# Mutating a nanobody against an isoprenylcysteine carboxylmethyltransferase family protein

The target, an isoprenylcysteine carboxylmethyltransferase family protein from Gammaproteobacteria: MDTGTGPVYLAMFAVWCYWLGVAVMGLRARLQGTRNAGLLPGQVLEKLMWIAWVPVIAGWILFPWFTLSLDDVPWQLPPVVLEGIFWPGLRWLAAAAAWLCFAATIFCWRWMGTNWRVAVTPDAPGELITGGPFSRVRHPIYALSITMIWCTSVAAPSWPLLVAALMHTILMNLKARNEEQWMLQAHGQAYSDYQRGTNRFLPFRAIR

The starting nanobody, numbered sequentially along the chain: EVQLVESGGGLVQAGGSLRLSCVASGITISNNLLAWYRQPPGNERDWVATILLFLTDYADSVKGRFTVSRDNAKNTLYLQMNSLEPEDTATYYCWDNDNVIWGQGTLVTVSS

Modelled complex:
């Protein structure tokens, strides 16, 4: 088996499983979320970010496949870079790390669901999930997705995928800030206290 | 120390205009998500407008009448309020999401 294609297959399947998982979670949310919970009007920023983000996601899903299926594409990295920086051991580690990011993401999804139902009380001003992985970072799912696209970019290196990873990183930063604004509106002081005690993406202890 | 200071509030007749300013000290706001909120008397604090980089967004009740802007050289956030209505009466607060800090608020009263 060619060692150059093995990491690409492993990473590609991780990405496809991940986005299938996102689709399943989105479908579940739609079936449950026919309620209009402030997702819709006046969110021009969200719409603009989605327009930019959809091509990034499409590239993330498709370019590992194009790398496997096409020869001598114009967007390949120079051979000296591919052989020097993206050596096979690193690419295999990155592909394995992509699967670990996916597994950790599933854990975060399960934590949100369990705590979301438990945290919803009739008397509470809101249901703010702060336990488990959320006790260290405010956006563990976004942090994992950033890590995962960079792992994919190492496992299947190409110019379009590197550009996609950069764009995804920027967009996740913007989306996280926008979501924090929404959470502040919904939860007030409880959310601002949580912000002061946690970091956005990095799992360092917050300085108090 | 780190603080946000609002100014420019006051009494104005319906149909009038005001410009609110929010000056940041001890921090740089140039790339932060900044927002204006307002708290009408006896009511909860409501979102008014947000600015992030060059992107802006507005609550439906103020769209077309209010304009949020930022002057990075002066480290100041602005809210231009035109065609004011009595229901715009509130204490207006600026918010820096990245530093997690509120200003003290400035009262705007719009008379009939």
């Amino acid at each position: 088996m060619d060692t150059g294609t093995g990491p690409v297959y492993l990473a590609m399947f991780a990405v496809w499983c991940y986005w299938l998982g996102v689709a399943v979670m989105g479908l579940r949310a739609r079936l449950q979320g026919t309620r209009n919970a402030g997702l819709l009007p006046g969110q021009v920023l969200e719409k603009l970010m989605w327009i930019a983000w959809v091509p990034v996601i499409a590239g993330w899903i498709l370019f590992p496949w194009f790398t496997l299926s096409l020869d001598d594409v114009p967007w390949q990295l120079p051979p000296v870079v591919l052989e020097g920086i993206f050596w096979p051991g690193l690419r295999w580690l990155a592909a394995a790390a992509a699967w670990l990011c996916f597994a950790a993401t599933i854990f975060c999804w399960r934590w949100m669901g369990t705590n979301w139902r438990v945290a919803v009380t009739p008397d509470a001003p809101g249901e703010l999930i702060t336990g488990g992985p959320f006790s260290r970072v405010r956006h563990p799912i976004y942090a994992l997705s950033i890590t995962m696209i960079w792992c994919t970019s190492v496992a299947a290196p190409s110019w379009p995928l590197l550009v996609a990873a950069l764009m995804h990183t920027i967009l996740m930063n913007l989306k996280a800030r926008n979501e924090e604004q929404w959470m502040l509106q919904a939860h007030g002081q409880a959310y601002s206290d949580y912000q002061r005690g946690t970091n956005r993406f990095l799992p360092f202890r917050a300085i108090r | 120390e780190v603080q946000l200071v609002e100014s420019g509030g006051g009494l104005v007749q319906a149909g009038g205009s005001l410009r609110l300013s929010c000056v940041a000290s001890g921090i740089t706001i140039s790339n932060n998500l900044l927002a204006w909120y307002r708290q009408p008397p006896g009511n909860e604090r409501d979102w008014v407008a947000t600015i992030l980089l060059f992107l802006t967004d507005y609550a439906d009740s103020v769209k077309g009448r209010f304009t949020v802007s930022r002057d990075n050289a002066k480290n100041t956030l602005y809210l231009q309020m035109n065609s004011l209505e009595p229901e715009d009466t509130a204490t207006y607060y600026c918010w820096d999401n990245d530093n997690v800090i509120w200003g003290q608020g400035t009262l705007v009263t719009v008379s009939s």

All structures and effects described here are computed predictions, and none has been checked by experiment.

## Across the three CDR loops

What does L52→Y do in the nanobody's CDR2, where leucine rests against target L174? It is predicted to bind much worse than the starting design, our first reference. No reliable binding pose emerges, perhaps because the larger ring cannot be accommodated in these surroundings.

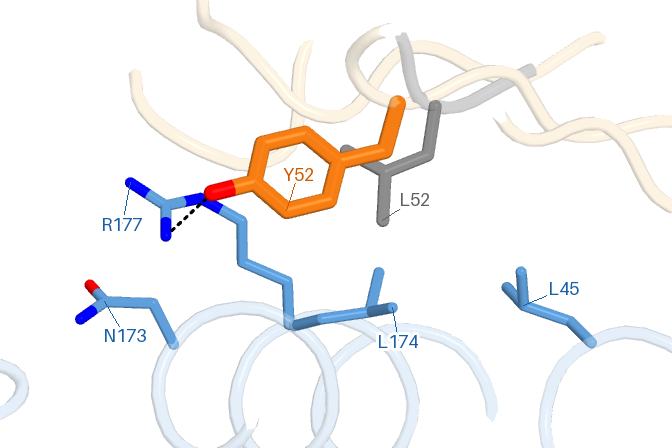
L52→Y near target L45, L174 and R177, with the old side chain gray, the new one orange and target residues blue. These views use one predicted model apiece and draw its polar contacts as dashes; only those that persist from model to model count as bonds in the text.

How about N31→S, at a CDR1 residue that only grazes target R177? This mutation is predicted to be harmless but brings no gain, so the reference stays. Serine makes the same faint contact, suggesting a peripheral position.

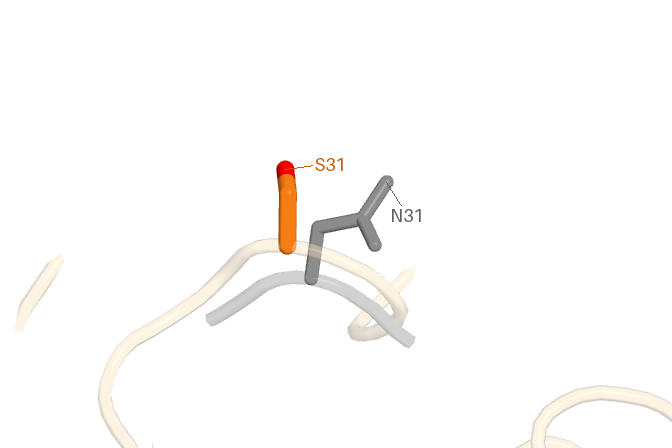
N31→S, with no target residue close enough to draw.

What follows from A35→P/T56→I/N97→Q? The nanobody's A35 brushes target Q181, its T56 brushes target L45, and N97 in CDR3 hydrogen-bonds to target E180 and Q195. The step is predicted to diminish binding sharply and yields no dependable pose. Proline could strain the backbone, or glutamine could overreach asparagine's partners, but the effects cannot be separated.

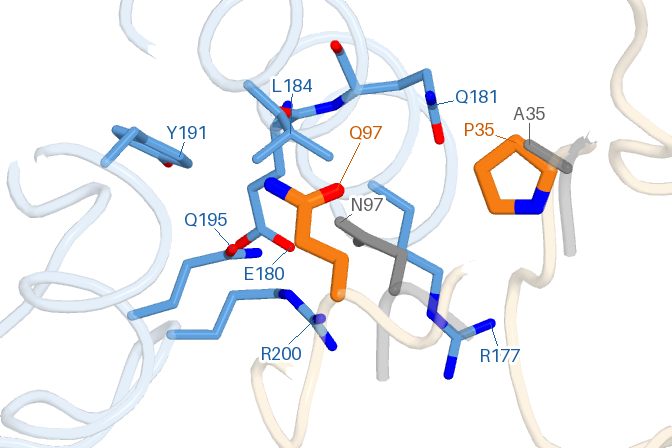
N97→Q and A35→P laid onto the earlier pose, near target E180, Q181 and Q195.

Does I51→Y matter, at a CDR2 position with no lasting target contact? The variant is predicted to bind better and becomes the reference. Tyrosine makes no steady contact either, but the nanobody's framework residue W47 gains a backbone hydrogen bond to target Q185. The effect may be indirect, through the way the loop sits.

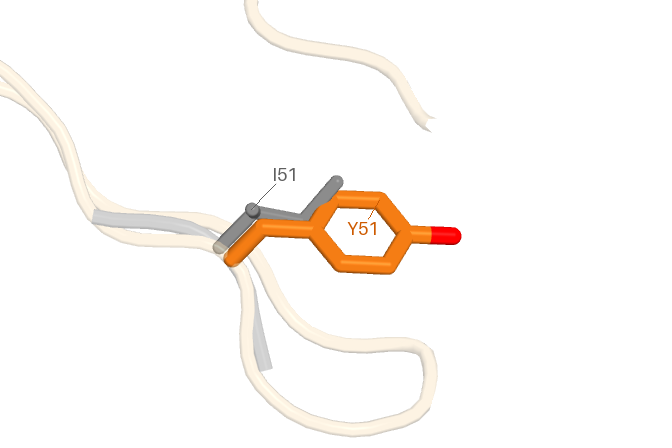
I51→Y, with no target residue within drawing range.

What happens with T50→V/N97→R/N99→S? In the nanobody, T50 lies against target Q181 and hydrogen-bonds to it, N97 bonds to target E180 and Q195, and N99 has no regular partner. The combination is predicted to be very harmful, leaving the pose unresolved. Valine cannot form a side-chain hydrogen bond, and arginine brings positive charge near target R177 and R200. Either could contribute.

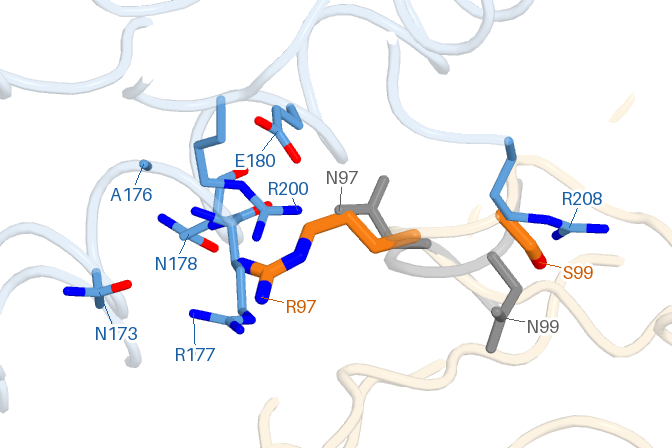
N97→R and N99→S laid onto the earlier pose, near target R177, E180 and R200.

How does L52→Y fare with Y51 beside it, while the leucine still contacts target L174? Again it is predicted to bind far worse, with no convincing pose. Y51 alone apparently does not make room for the ring.

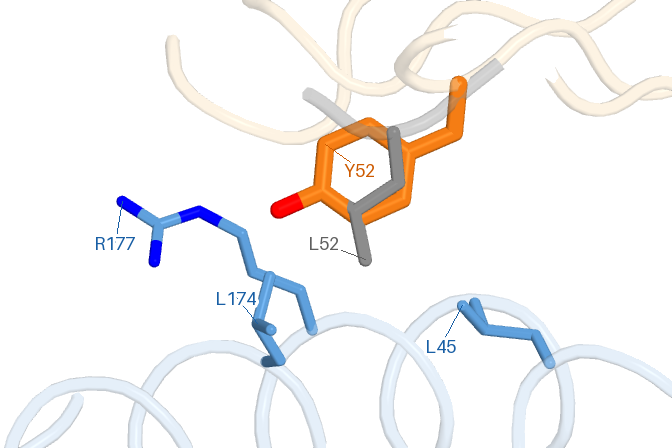
L52→Y beside target L45, L174 and R177.

## CDR3 and the target's polar patch

What if N97→L alone replaces the nanobody's hydrogen-bonding partner for target E180 and Q195? Predicted binding falls steeply, and no trustworthy pose is found. Leucine is close to asparagine in size but nonpolar, so it probably leaves these polar groups unsatisfied.

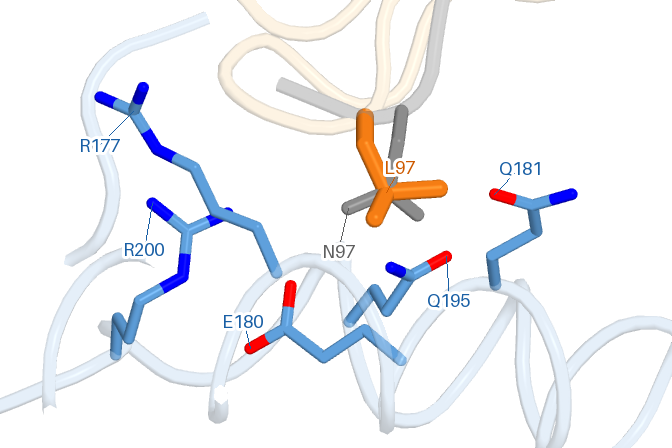
N97→L among target R177, E180 and Q195.

And N97→T, which offers the same two target residues a hydroxyl in place of the amide? This too is predicted to be very harmful, and N97 stays. Threonine keeps both hydrogen bonds and touches target R177, while the nanobody's L55 reaches target L48. However, its L33 loses packing against target Q181, and its D98 against target R177. The site seems to need asparagine's shape as well as its polarity.

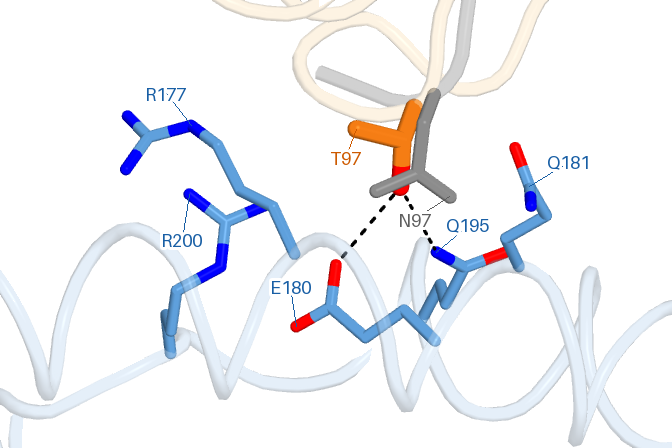
N97→T among target R177, E180, Q181 and Q195.

## Along the target helix bearing R177 and Q181

What comes of T50→Q in CDR2, where threonine touches and hydrogen-bonds to target Q181? It is predicted to boost binding and is carried forward. The longer side chain bonds to target N178 instead. In the nanobody's framework, Y37 gains a hydrogen bond to target Q181 and packing against target L184, and D46 bonds to target Q185. Glutamine's reach may let the framework settle against the helix.

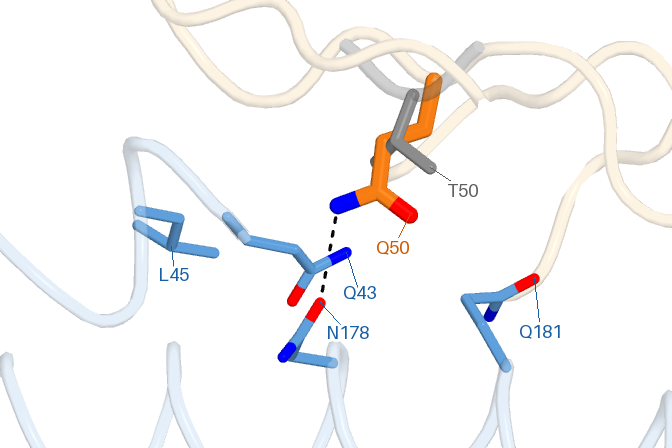
T50→Q near target N178 and Q181.

What is the effect of L33→P in CDR1, where leucine leans on target R177 and Q181? The variant is predicted to bind worse and is set aside. Proline keeps only the R177 contact, and the nanobody's Y37, D46 and W47 lose hydrogen bonds to target Q181 and Q185. In this setting, the compact ring may shift how the nanobody sits.

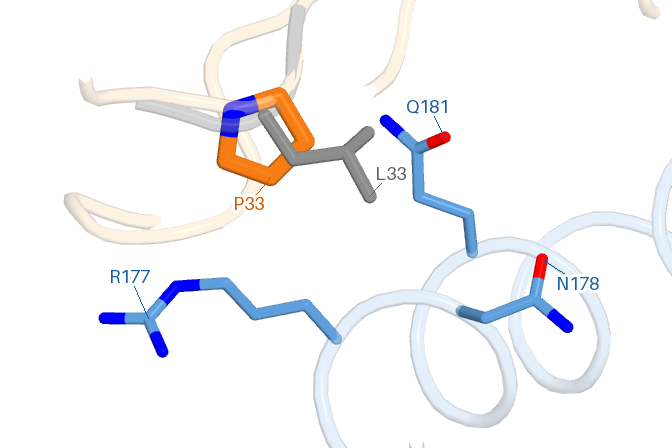
L33→P beside target R177, N178 and Q181.

Where does W95→Y/N97→K/N99→W lead in CDR3? Here W95 bonds to target Q181 and packs against target L184, N97 bonds to target E180, Q181 and Q195, and N99 skims target R208. The step is predicted to diminish binding greatly, with no credible pose. Losing N97 could be enough, given the single mutations there, but the other two may add to the cost.

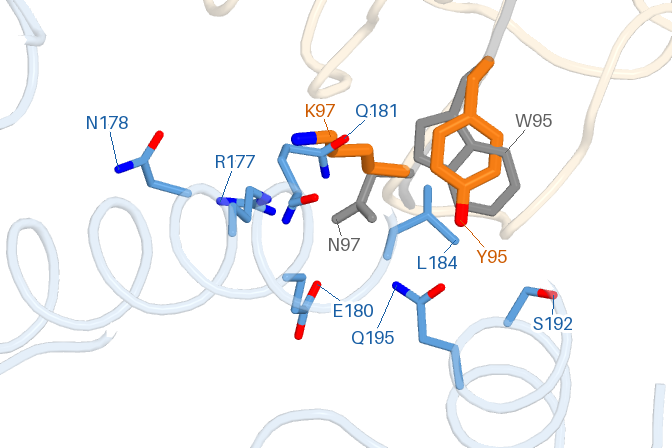
N97→K and W95→Y laid onto the earlier pose, near target E180, Q181, L184 and Q195.

What about L33→P/L52→Y/L55→F together? The nanobody's L33 contacts target R177 and Q181, L52 now contacts target L174 and R177, and L55 contacts target L45. The trio is predicted to be helpful and forms the new reference, although two of its mutations were unfavorable alone.

Y52 spreads across target L45, L174, R177 and N178 and hydrogen-bonds to the L174 backbone. F55 covers target V44, L45 and L48, a nonpolar patch suited to an aromatic ring, and P33 keeps both of leucine's contacts. The nanobody's L34 gains a backbone bond to target Q181, Y37 moves its bonding from target Q181 to the backbone of target Q185, and D46 loses its bond to Q185.

Perhaps the smaller proline makes room for tyrosine. No single mutation can take the credit, however, and Q50 was also absent when Y52 was tried earlier.

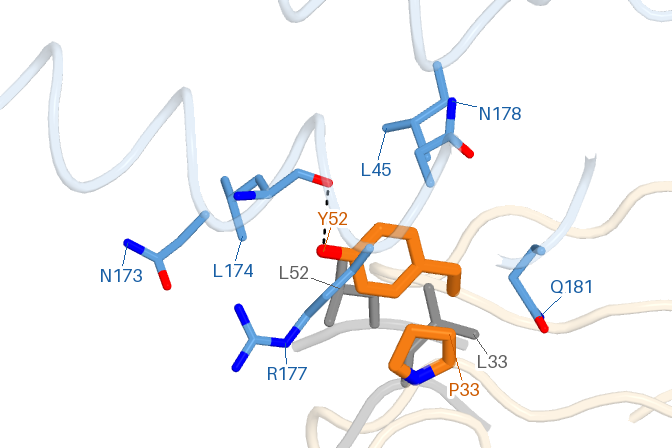
L52→Y and L33→P near target L45, L174, R177, N178 and Q181.

## CDR1 and the neighboring loops

Does L34→F change anything, at a nanobody residue that bonds to target Q181 through its backbone? Predicted binding is about the same, and the reference stands. The bond persists, as is reasonable for a contact that does not use the side chain.

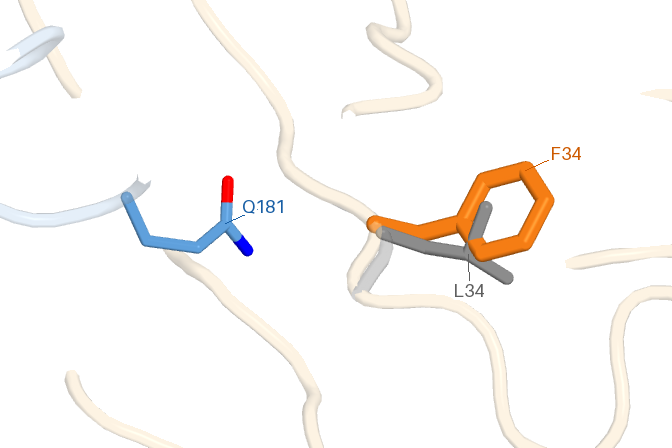
L34→F next to target Q181.

What if L34→R puts a charge at that same backbone contact? This is also predicted to be harmless, without benefit, and is not kept. Arginine only grazes target Q181, so neither the side chain nor the bond appears decisive.

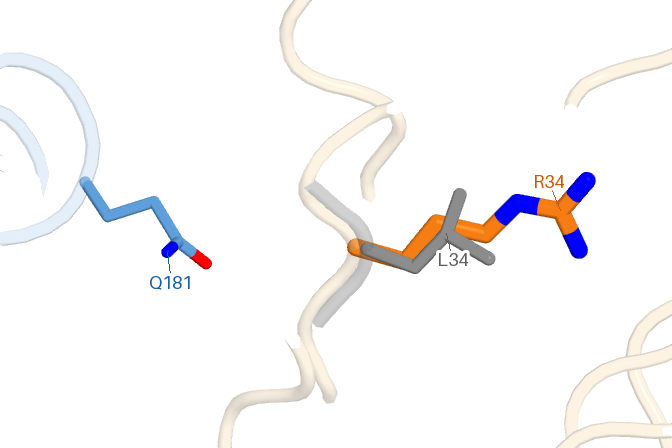
L34→R next to target Q181.

How does P33→Q turn out, with the nanobody's proline nestled against target R177 and Q181? It is predicted to bind much worse. Glutamine touches R177 and bonds to its backbone, and the nanobody's Q50 now touches target Q181. But L34 and Y37 lose their hydrogen bonds to the target, and W47 leaves target W182. A longer polar side chain may disturb the fit around Y52, costing more than its new bond returns.

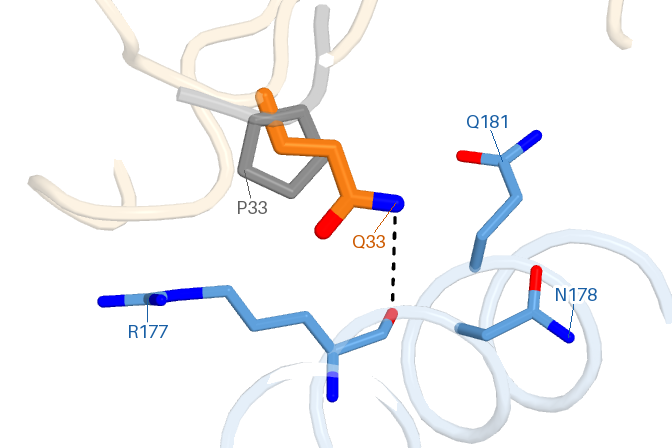
P33→Q beside target R177, N178 and Q181.

What results from L34→F/W95→F/N97→G? The nanobody's L34 has its backbone bond to target Q181, W95 lies against target L184 and S192, and N97 bonds to target E180 and Q195. The step is predicted to be strongly harmful. F34 keeps its bond, F95 retains only L184, and G97 makes just faint contacts. Since L34→F was neutral alone, the CDR3 mutations are the likelier cause.

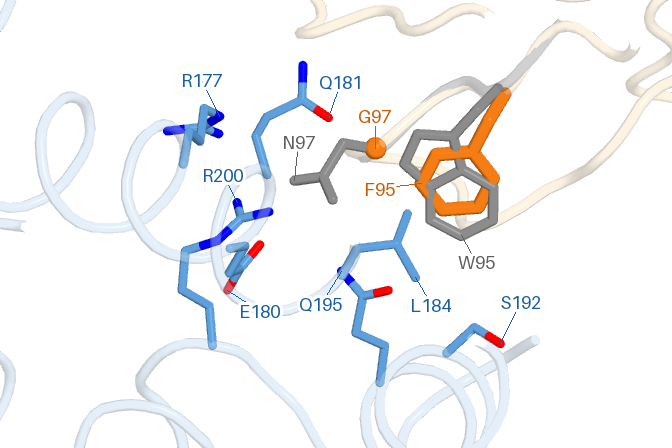
W95→F and N97→G near target E180, L184, S192 and Q195.

What does Y52→R do in CDR2, where tyrosine spans target L45, L174, R177 and N178 and bonds to the L174 backbone? It is predicted to diminish binding severely, and no reliable pose remains. Arginine probably covers the leucines poorly while placing like charge beside target R177.

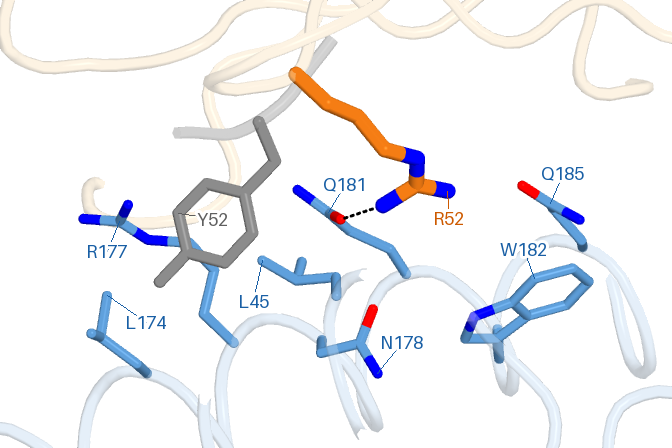
Y52→R near target L45, L174, R177 and N178.

## The whole interface

The best design carries L33→P/T50→Q/I51→Y/L52→Y/L55→F. It is predicted to bind far better than the start, with moderate confidence in the modelled interface.

Its sequence: EVQLVESGGGLVQAGGSLRLSCVASGITISNNPLAWYRQPPGNERDWVAQYYLFFTDYADSVKGRFTVSRDNAKNTLYLQMNSLEPEDTATYYCWDNDNVIWGQGTLVTVSS

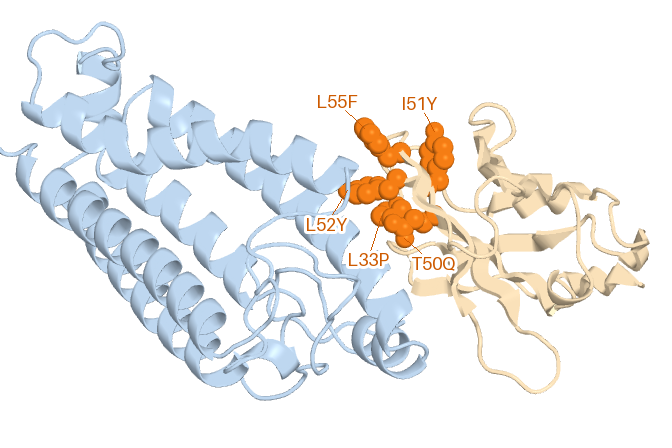
The final complex, with the target pale blue, the nanobody pale orange and side chains that differ from the start as orange spheres.

The predictions favor a nanobody that covers the target's nonpolar V44, L45, L48 and L174 with aromatic and aliphatic CDR2 side chains: Y52, L53 and F55. Y52 is favored only in company, here with a compact P33 against target R177 and Q181, F55 and Q50. Glutamine is preferred to threonine at 50, where it ends up against target W182, and tyrosine to isoleucine at 51, despite making no steady contact.

In CDR3, they favor asparagine at 97 for target E180 and Q195, since every variant that replaced it fared much worse. The acidic D98 pairs with target R177 and R200, and the aromatic Y37, W47, W95 and W102 cover the stretch around target W182, L184 and Q185, though these were not tested individually.

Nanobody positions 31 and 34 tolerate the changes tried. The predictions argue against replacing N97, placing arginine at 52 or glutamine at 33, and introducing P33 or Y52 alone.